Client: My target is a DUF4176 domain-containing protein from Streptococcus, or possibly one domain of it: MKQQLPIGSVVMVKGSSQPLMIVSQFPVTTLDGQTGYFDFGAVILPSGLTGKELIFFNKEDIERLVFVGYVDVTFQDLLQRYDELIADIPYPRLTVPERAGAADEA

The starting minibinder is: MSEEEEFEEFVARVRATLARHSRSPRDRIRLLDAWDLGDAGFVAVFLDRRGVTHKVLERSAEEVERRIDEILR

A model of the two together, with the target as the first chain:
């Protein structure tokens, strides 16, 4: 996937059989002691946010787009300013390594 | 035809359909974005003449275009 997605979008990501709903754009988090951002933060459907767990991933981790969430002119404004917004994030972009996928630990 | 080529053709068709409904340069009719949902079909989100957002999901490009024509009638 190369396109940005709006909040409320549902995707299937590599290595998971459960659908994820996007609830965050450019979340900053700490992974293995490194602070950085991902493209998206999401919750597992159908239960949604049941605790503190968000699933972080990037556009390249998406296998299939199931549902497009909420879109209006403010989302389009974000797309137009995407490069500026990313450049202003004072942390590196993190990635999900393939070996981090639960199904492919071998 | 590749999925990317089919999608690009879909986007071009949606833009053309929206353009047929525009009556002046001041009309706010335009495509905001579009997505390919594979087996579930195509999504287009666009503004109508008054700037109201509409989202259409149909299994084929032809059905999306028909829905756009109905909305912008």
């Amino acid at each position: 996937m190369k396109q940005q997605l709006p909040i409320g979008s549902v995707v299937m990501v590599k290595g998971s059989s459960q659908p994820l709903m996007i609830v965050s754009q450019f979340p900053v988090t700490t992974l293995d002691g490194q602070t950085g951002y991902f493209d998206f933060g999401a919750v597992i459907l159908p239960s949604g946010l049941t605790g503190k767990e968000l699933i972080f991933f990037n556009k390249e981790d998406i296998e299939r787009l199931v549902f497009v969430g909420y879109v209006d002119v403010t989302f389009q404004d974000l797309l137009q300013r995407y490069d500026e917004l990313i450049a202003d994030i004072p942390y590196p972009r993190l990635t999900v390594p393939e070996r981090a996928g639960a199904a492919d630990e071998a | 035809m590749s999925e990317e080529e089919e999608f690009e053709e879909f986007v071009a068709r949606v833009r053309a359909t929206l353009a047929r409904h525009s009556r002046s340069p001041r009309d706010r009719i335009r495509l905001l974005d579009a997505w390919d949902l594979g087996d579930a079909g195509f999504v287009a989100v666009f503004l109508d003449r008054r700037g109201v957002t509409h989202k259409v999901l149909e299994r084929s490009a032809e059905e999306v275009e028909r829905r756009i024509d109905e909305i912008l009638r």

Where do they meet?

Consultant: The binder's strands lie against a largely nonpolar patch of the target: Gln3, Leu5 and Pro6 near the N-terminus, the strand residue Leu65, the loop from Val68 to Val73, and Phe75 and Gln76 in a helix. All structures and outcomes here are computational predictions, not experimental measurements. Each design is compared with the template, meaning the best so far.

Client: What does W35L+V43S+L47F do? In the binder's strands, Trp35 spreads across the target's Gln3, Leu5, Pro6, Leu65, Val68, Val71 and Phe75, while Val43 touches Val68 and Leu47 touches Val73.

Consultant: It scores below the starting design, and no reliable pose emerges. Losing the broad indole ring is a plausible cause, but the three substitutions cannot be separated.

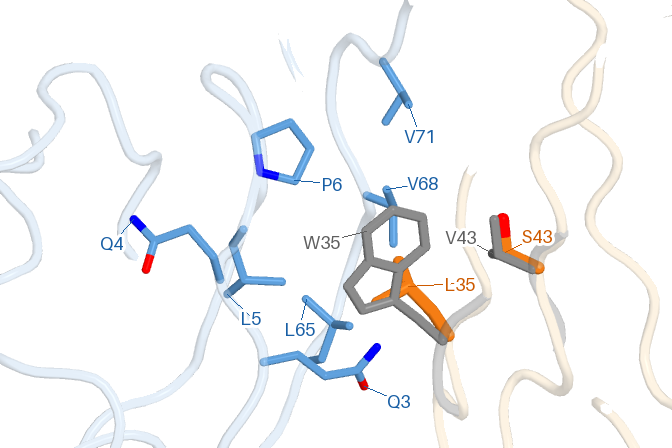
W35L and V43S laid onto the earlier pose near the target's Leu5, Pro6 and Val68, with old side chains gray, new ones orange and target residues blue. Each close-up shows one of several predicted models, with close polar atoms joined by dashes; a bond that most other predictions lack is treated as absent in the text.

Client: And K55T? The binder's Lys55, in its third strand, hydrogen-bonds to the backbone of the target's Val68 and Gly69.

Consultant: The calculation disfavors it and leaves the pose uncertain. Threonine is probably too short to reach the carbonyls that lysine's amino group can bridge.

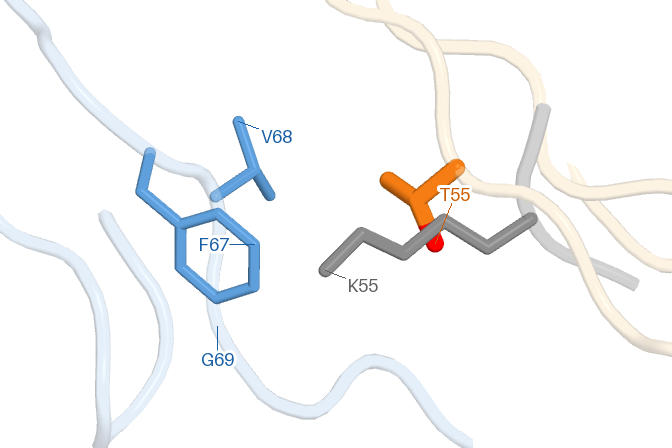
K55T beside the target's Phe67, Val68 and Gly69.

Client: Arg30, in the binder's first strand, hydrogen-bonds to the target's Gln76. What about R30K?

Consultant: It scores about level, so the template stays. Both residues are long and positive, which may explain the tie, but the pose is too doubtful to say whether the bond survives.

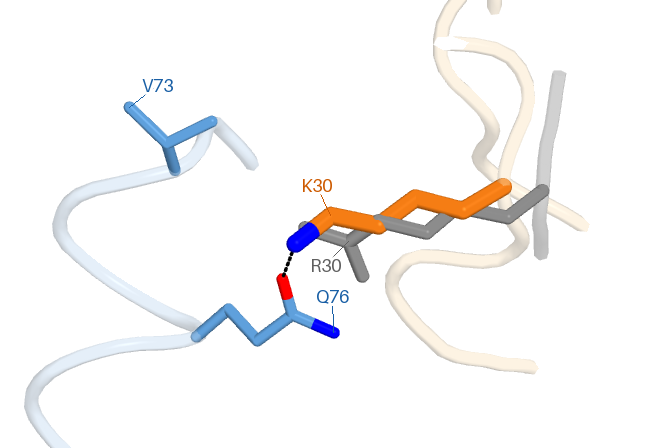
R30K near the target's Val73 and Gln76.

Client: How does K55W fare, with tryptophan replacing the lysine that bonds to the target's Val68 and Gly69?

Consultant: It is a predicted loss, without a dependable pose. A rigid ring presumably cannot place its donor as the flexible lysine does.

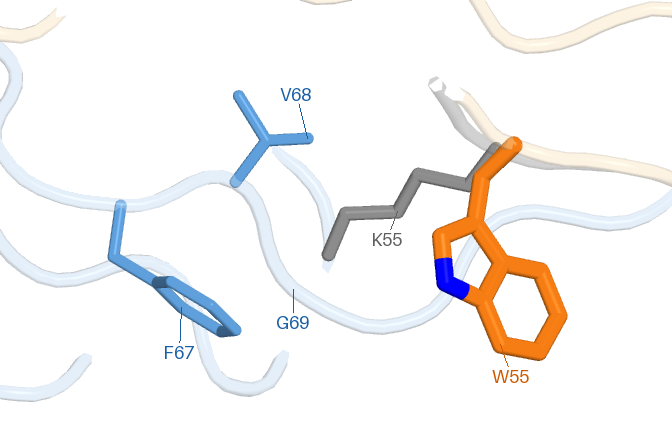
K55W laid onto the earlier pose by the target's Val68 and Gly69.

Client: Phe7, in the binder's first helix, only grazes the target's Gln3. What happens with F7Y?

Consultant: This one is favored by the calculation and becomes the template. Tyr7 rests against Gln3, and the pose shifts. The binder gains hydrogen bonds from Asp33 to Gln76 and from the Asp36 backbone to Gln3, plus contact between Ala40 and Arg64. It gives up the bonds from Arg30 to Gln76 and from the Ala34 backbone to Gln3, and Leu32 leaves Asp72. The hydroxyl may suit this polar edge, though the gain could come from the wider rearrangement.

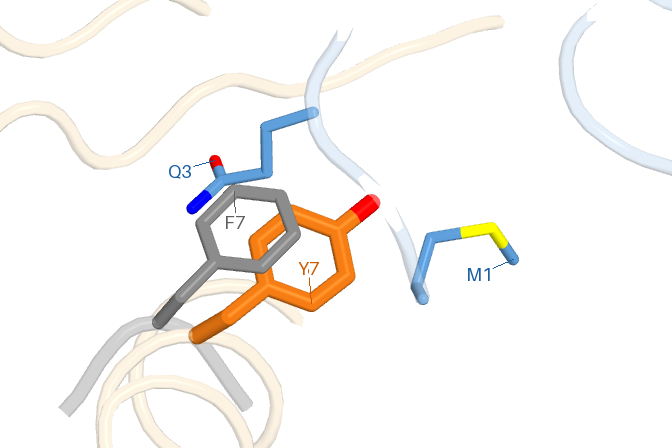
F7Y near the target's Met1 and Gln3, with the old binder laid onto the new pose.

Client: Now A40S. Ala40, in the binder's second strand, nestles against the target's Ile62 and Arg64 and shares a backbone hydrogen bond with Leu65.

Consultant: The predicted loss is large, and no convincing pose remains. Serine is barely bigger, so its hydroxyl may be unwelcome in a close, partly nonpolar contact.

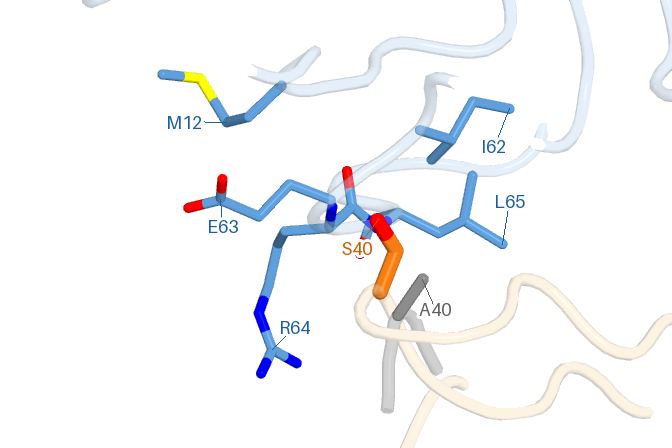
A40S laid onto the earlier pose by the target's Ile62, Arg64 and Leu65.

Client: What of D33P? The binder's Asp33, in the first strand, touches and hydrogen-bonds to the target's Gln76.

Consultant: The model makes it more likely to bind, and it joins Tyr7 in the template. Pro33 loses the hydrogen bond but lies against the target's Val71, Gln76 and Leu79. Removing a charge beside those nonpolar side chains may be what helps.

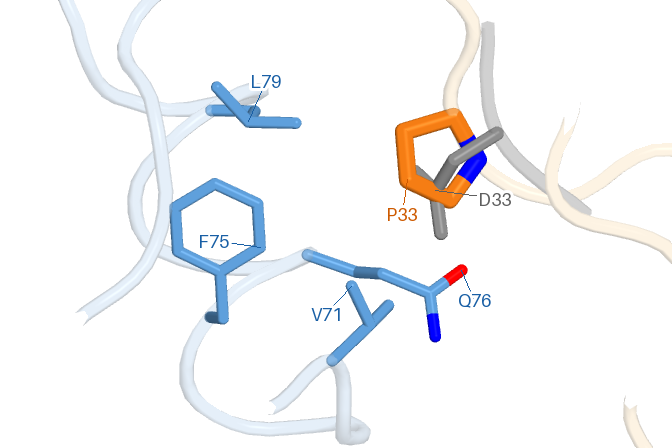
D33P among the target's Val71, Phe75, Gln76 and Leu79.

Client: Suppose A40L replaces the binder's alanine against the target's Ile62 and Arg64.

Consultant: That scores far below the template, with no trustworthy pose. Leucine is nonpolar, but its bulk probably keeps the backbones from pairing.

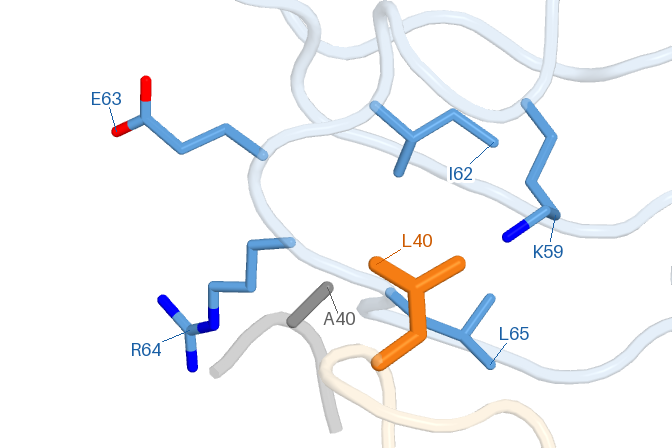
A40L beside the target's Ile62, Arg64 and Leu65.

Client: Consider L32I+L37E+R59E. In the binder's first strand, Leu32 touches the target's Gln76, and Leu37 touches Lys59 and Leu65. The binder's loop residue Arg59 sits against the target's like-charged Arg64.

Consultant: It is strongly disfavored, and the pose is unresolved. Relieving the repulsion sounds helpful, but a charge against the target's Leu65 could cost more. No single substitution can be blamed.

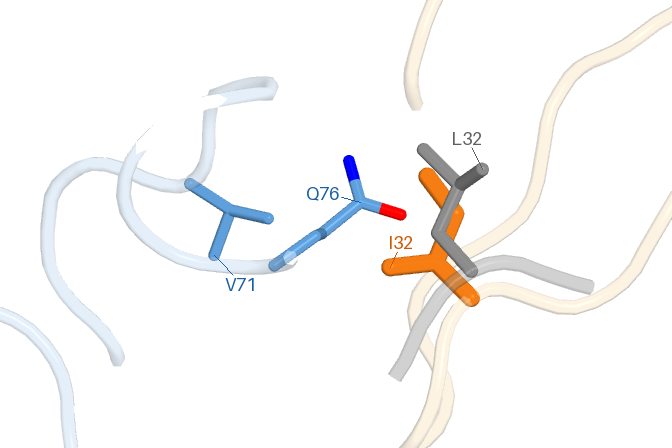
L32I laid onto the earlier pose near the target's Val71 and Gln76.

Client: With A40M, a flexible side chain takes alanine's place by the target's Ile62 and Arg64. What then?

Consultant: The design is much less likely to bind, by the model, and has no settled pose. Flexibility apparently does not make up for the added volume.

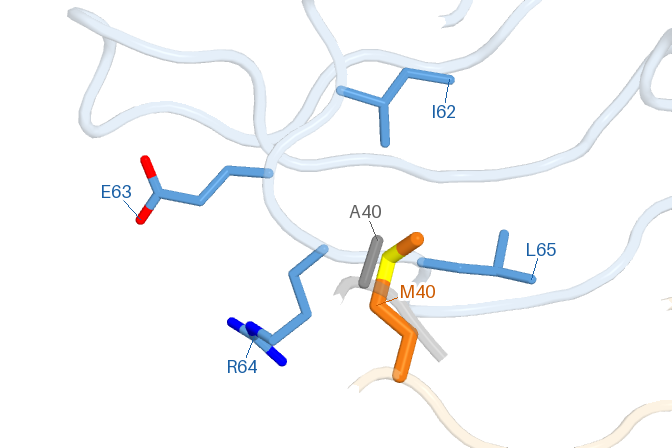
A40M next to the target's Ile62, Glu63, Arg64 and Leu65.

Client: And A40I, at that same alanine whose backbone pairs with the target's Leu65?

Consultant: It brings a large predicted loss. Ile40 touches Ile62, Arg64 and Leu65, but the backbone bond is gone. The binder's Glu3 and Leu37 also lose the target's Lys59, and Trp35 loses a bond to the Gln3 backbone. This suggests that the extra bulk pries the surfaces apart.

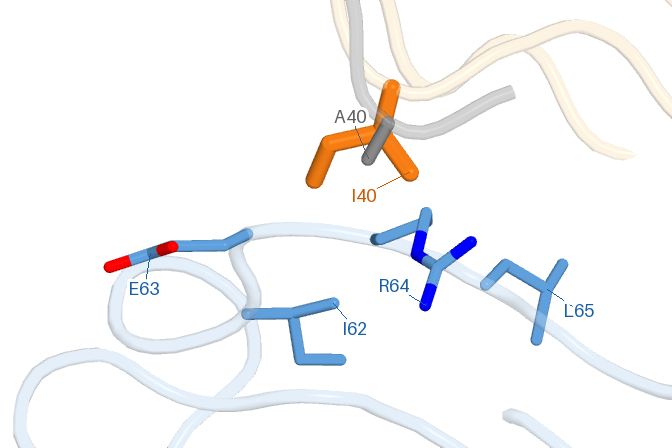
A40I with the target's Ile62, Arg64 and Leu65.

Client: What about A40R+K55M+L57E? Ala40 pairs with the target's Leu65, Lys55 bonds to Val68 and Gly69, and Leu57, in the binder's third strand, lies on Leu65 and Val66.

Consultant: The calculation heavily disfavors it and finds no firm pose. Crowding at position 40, a missing donor at 55 and a charge at 57 could each contribute.

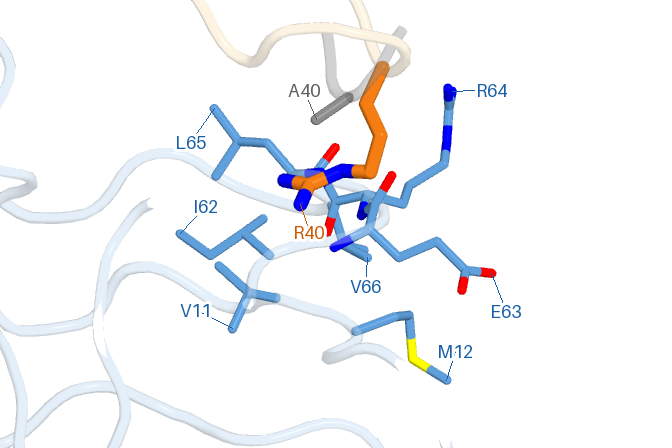
A40R laid onto the earlier pose among the target's Ile62, Arg64, Leu65 and Val66.

Client: How about K55H? The binder's lysine leans on the target's Val68 while bonding to its backbone and that of Gly69.

Consultant: It scores well below the template. His55 keeps the bond to Val68 but loses the packing there and the bond to Gly69, while the binder's Val43 picks up Leu65. Histidine seems to lack the reach, and perhaps the charge, to hold both carbonyls.

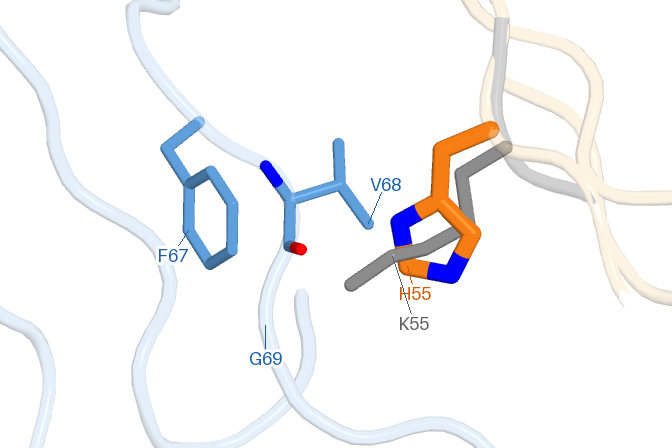
K55H by the target's Phe67, Val68 and Gly69.

Client: Take E3D+D36E+V45L. The binder's helical Glu3 forms a salt bridge with the target's Lys59. In the strands, Asp36 bonds through its backbone to Gln3, and Val45 touches Val71.

Consultant: These conservative substitutions add up to a large predicted loss. Glu36 and Leu45 keep their contacts, whereas the shorter Asp3 has no steady partner. The missing salt bridge may matter, but it is not tested alone.

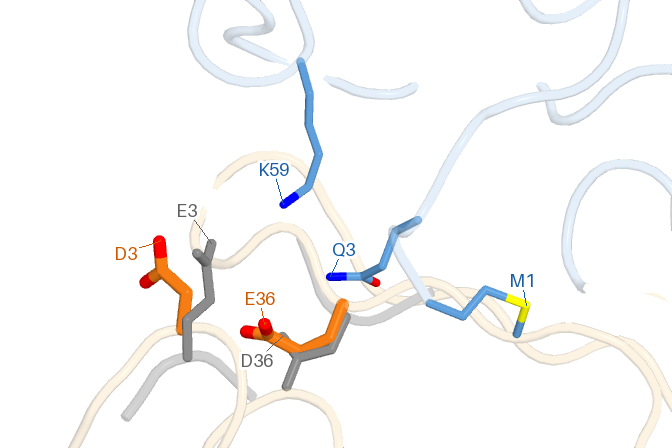
D36E and E3D near the target's Met1, Gln3 and Lys59.

Client: And A40Y+V45F+K55Q? The binder's Ala40 sits against the target's Ile62 and Arg64, Val45 against Val71, and Lys55 against Val68 and Gly69.

Consultant: By the model it is far less likely to bind, and its placement is unclear. Tyrosine probably crowds position 40, though the added ring at 45 and the lost lysine may share the cost.

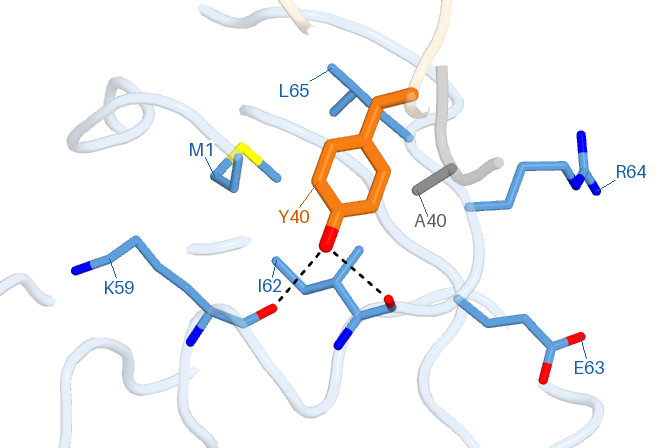
A40Y near the target's Lys59, Ile62, Arg64 and Leu65.

Client: What does L57Q do, where the binder's leucine covers the target's Leu65 and Val66?

Consultant: It is sharply disfavored and yields no reliable pose. Glutamine is similar in size, so the likely trouble is a polar amide on a nonpolar surface.

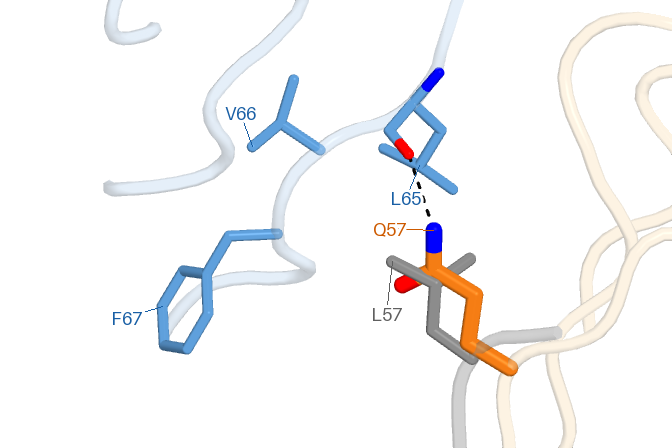
L57Q beside the target's Leu65, Val66 and Phe67.

Client: Then E9R+P33G+L57I. The binder's Glu9, in the first helix, has no stable target contact. Pro33 touches the target's Val71, Gln76 and Leu79, and Leu57 touches Leu65 and Val66.

Consultant: It scores above the template and replaces it, carrying all three substitutions. Arg9 also lacks a steady partner, and Gly33 only brushes Phe75 and Gln76. Ile57 now meets Leu65, Phe67 and Val68, and the binder's Leu32 gains Val71, Asp72 and Val73. Better nonpolar packing may explain the gain, but the credit cannot be divided.

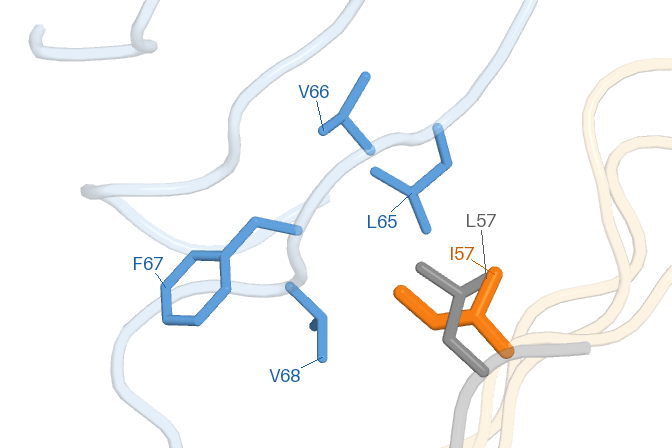
L57I against the target's Leu65, Val66, Phe67 and Val68.

Client: What happens with L37D? The binder's Leu37 rests on the target's Leu5, Lys59 and Leu65.

Consultant: The predicted loss is large, with no credible pose. Even with Lys59 nearby, a carboxylate is probably a poor replacement against those leucines.

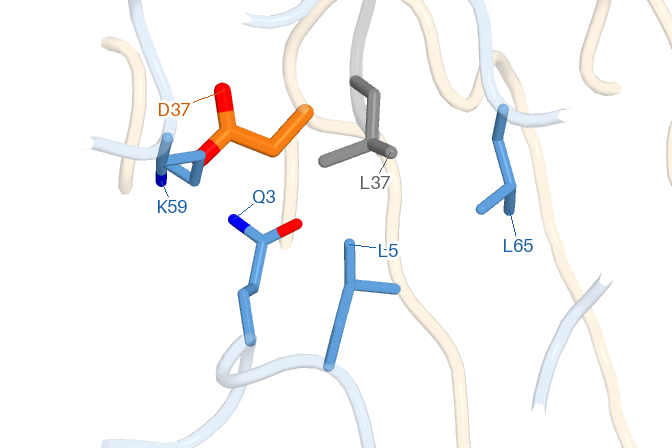
L37D laid onto the earlier pose by the target's Leu5, Lys59 and Leu65.

Client: Which design comes out best?

Consultant: It is the one with F7Y+E9R+D33G+L57I relative to the start. It scores far above the starting design, and its interface is predicted with confidence.

Its sequence is: MSEEEEYERFVARVRATLARHSRSPRDRIRLLGAWDLGDAGFVAVFLDRRGVTHKVIERSAEEVERRIDEILR

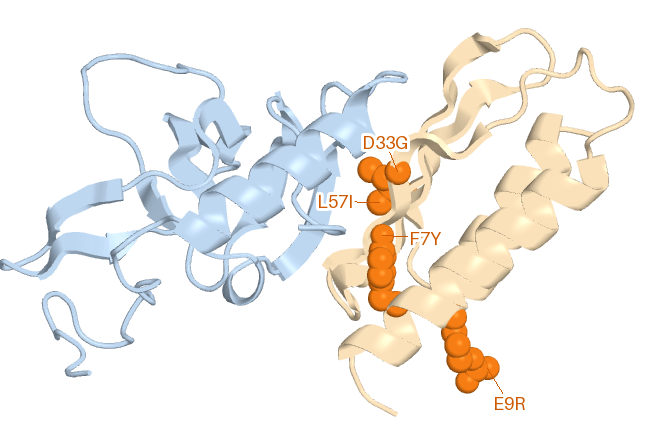
The whole final complex, with the target pale blue, the binder pale orange and side chains that differ from the start as orange spheres.

Client: So what does this target want from a binder?

Consultant: The predictions favor nonpolar cover for its central patch, with hydrogen bonds around the edges. In the best design, the binder's Trp35 spans the target's N-terminal segment, Val68 and Phe75. Leu32, Val43 and Val45 cover parts of the stretch from Leu65 to Val73, although none of these binder residues is tested alone. Binder positions 37 and 57 suit aliphatic side chains, here leucine and isoleucine, against the target's Leu65 and its neighbors.

At the edges, the calculation prefers alanine at binder position 40, where the backbones pair, and lysine at 55, reaching the backbone of the target's Val68 and Gly69. Tyrosine is favored over phenylalanine at 7, beside the target's Gln3. Position 33 does well with proline or, in combination, glycine.

By these predictions, the things to avoid are bulk or a hydroxyl at 40, shorter or ring-shaped replacements for Lys55, and polar or charged side chains at 37 and 57.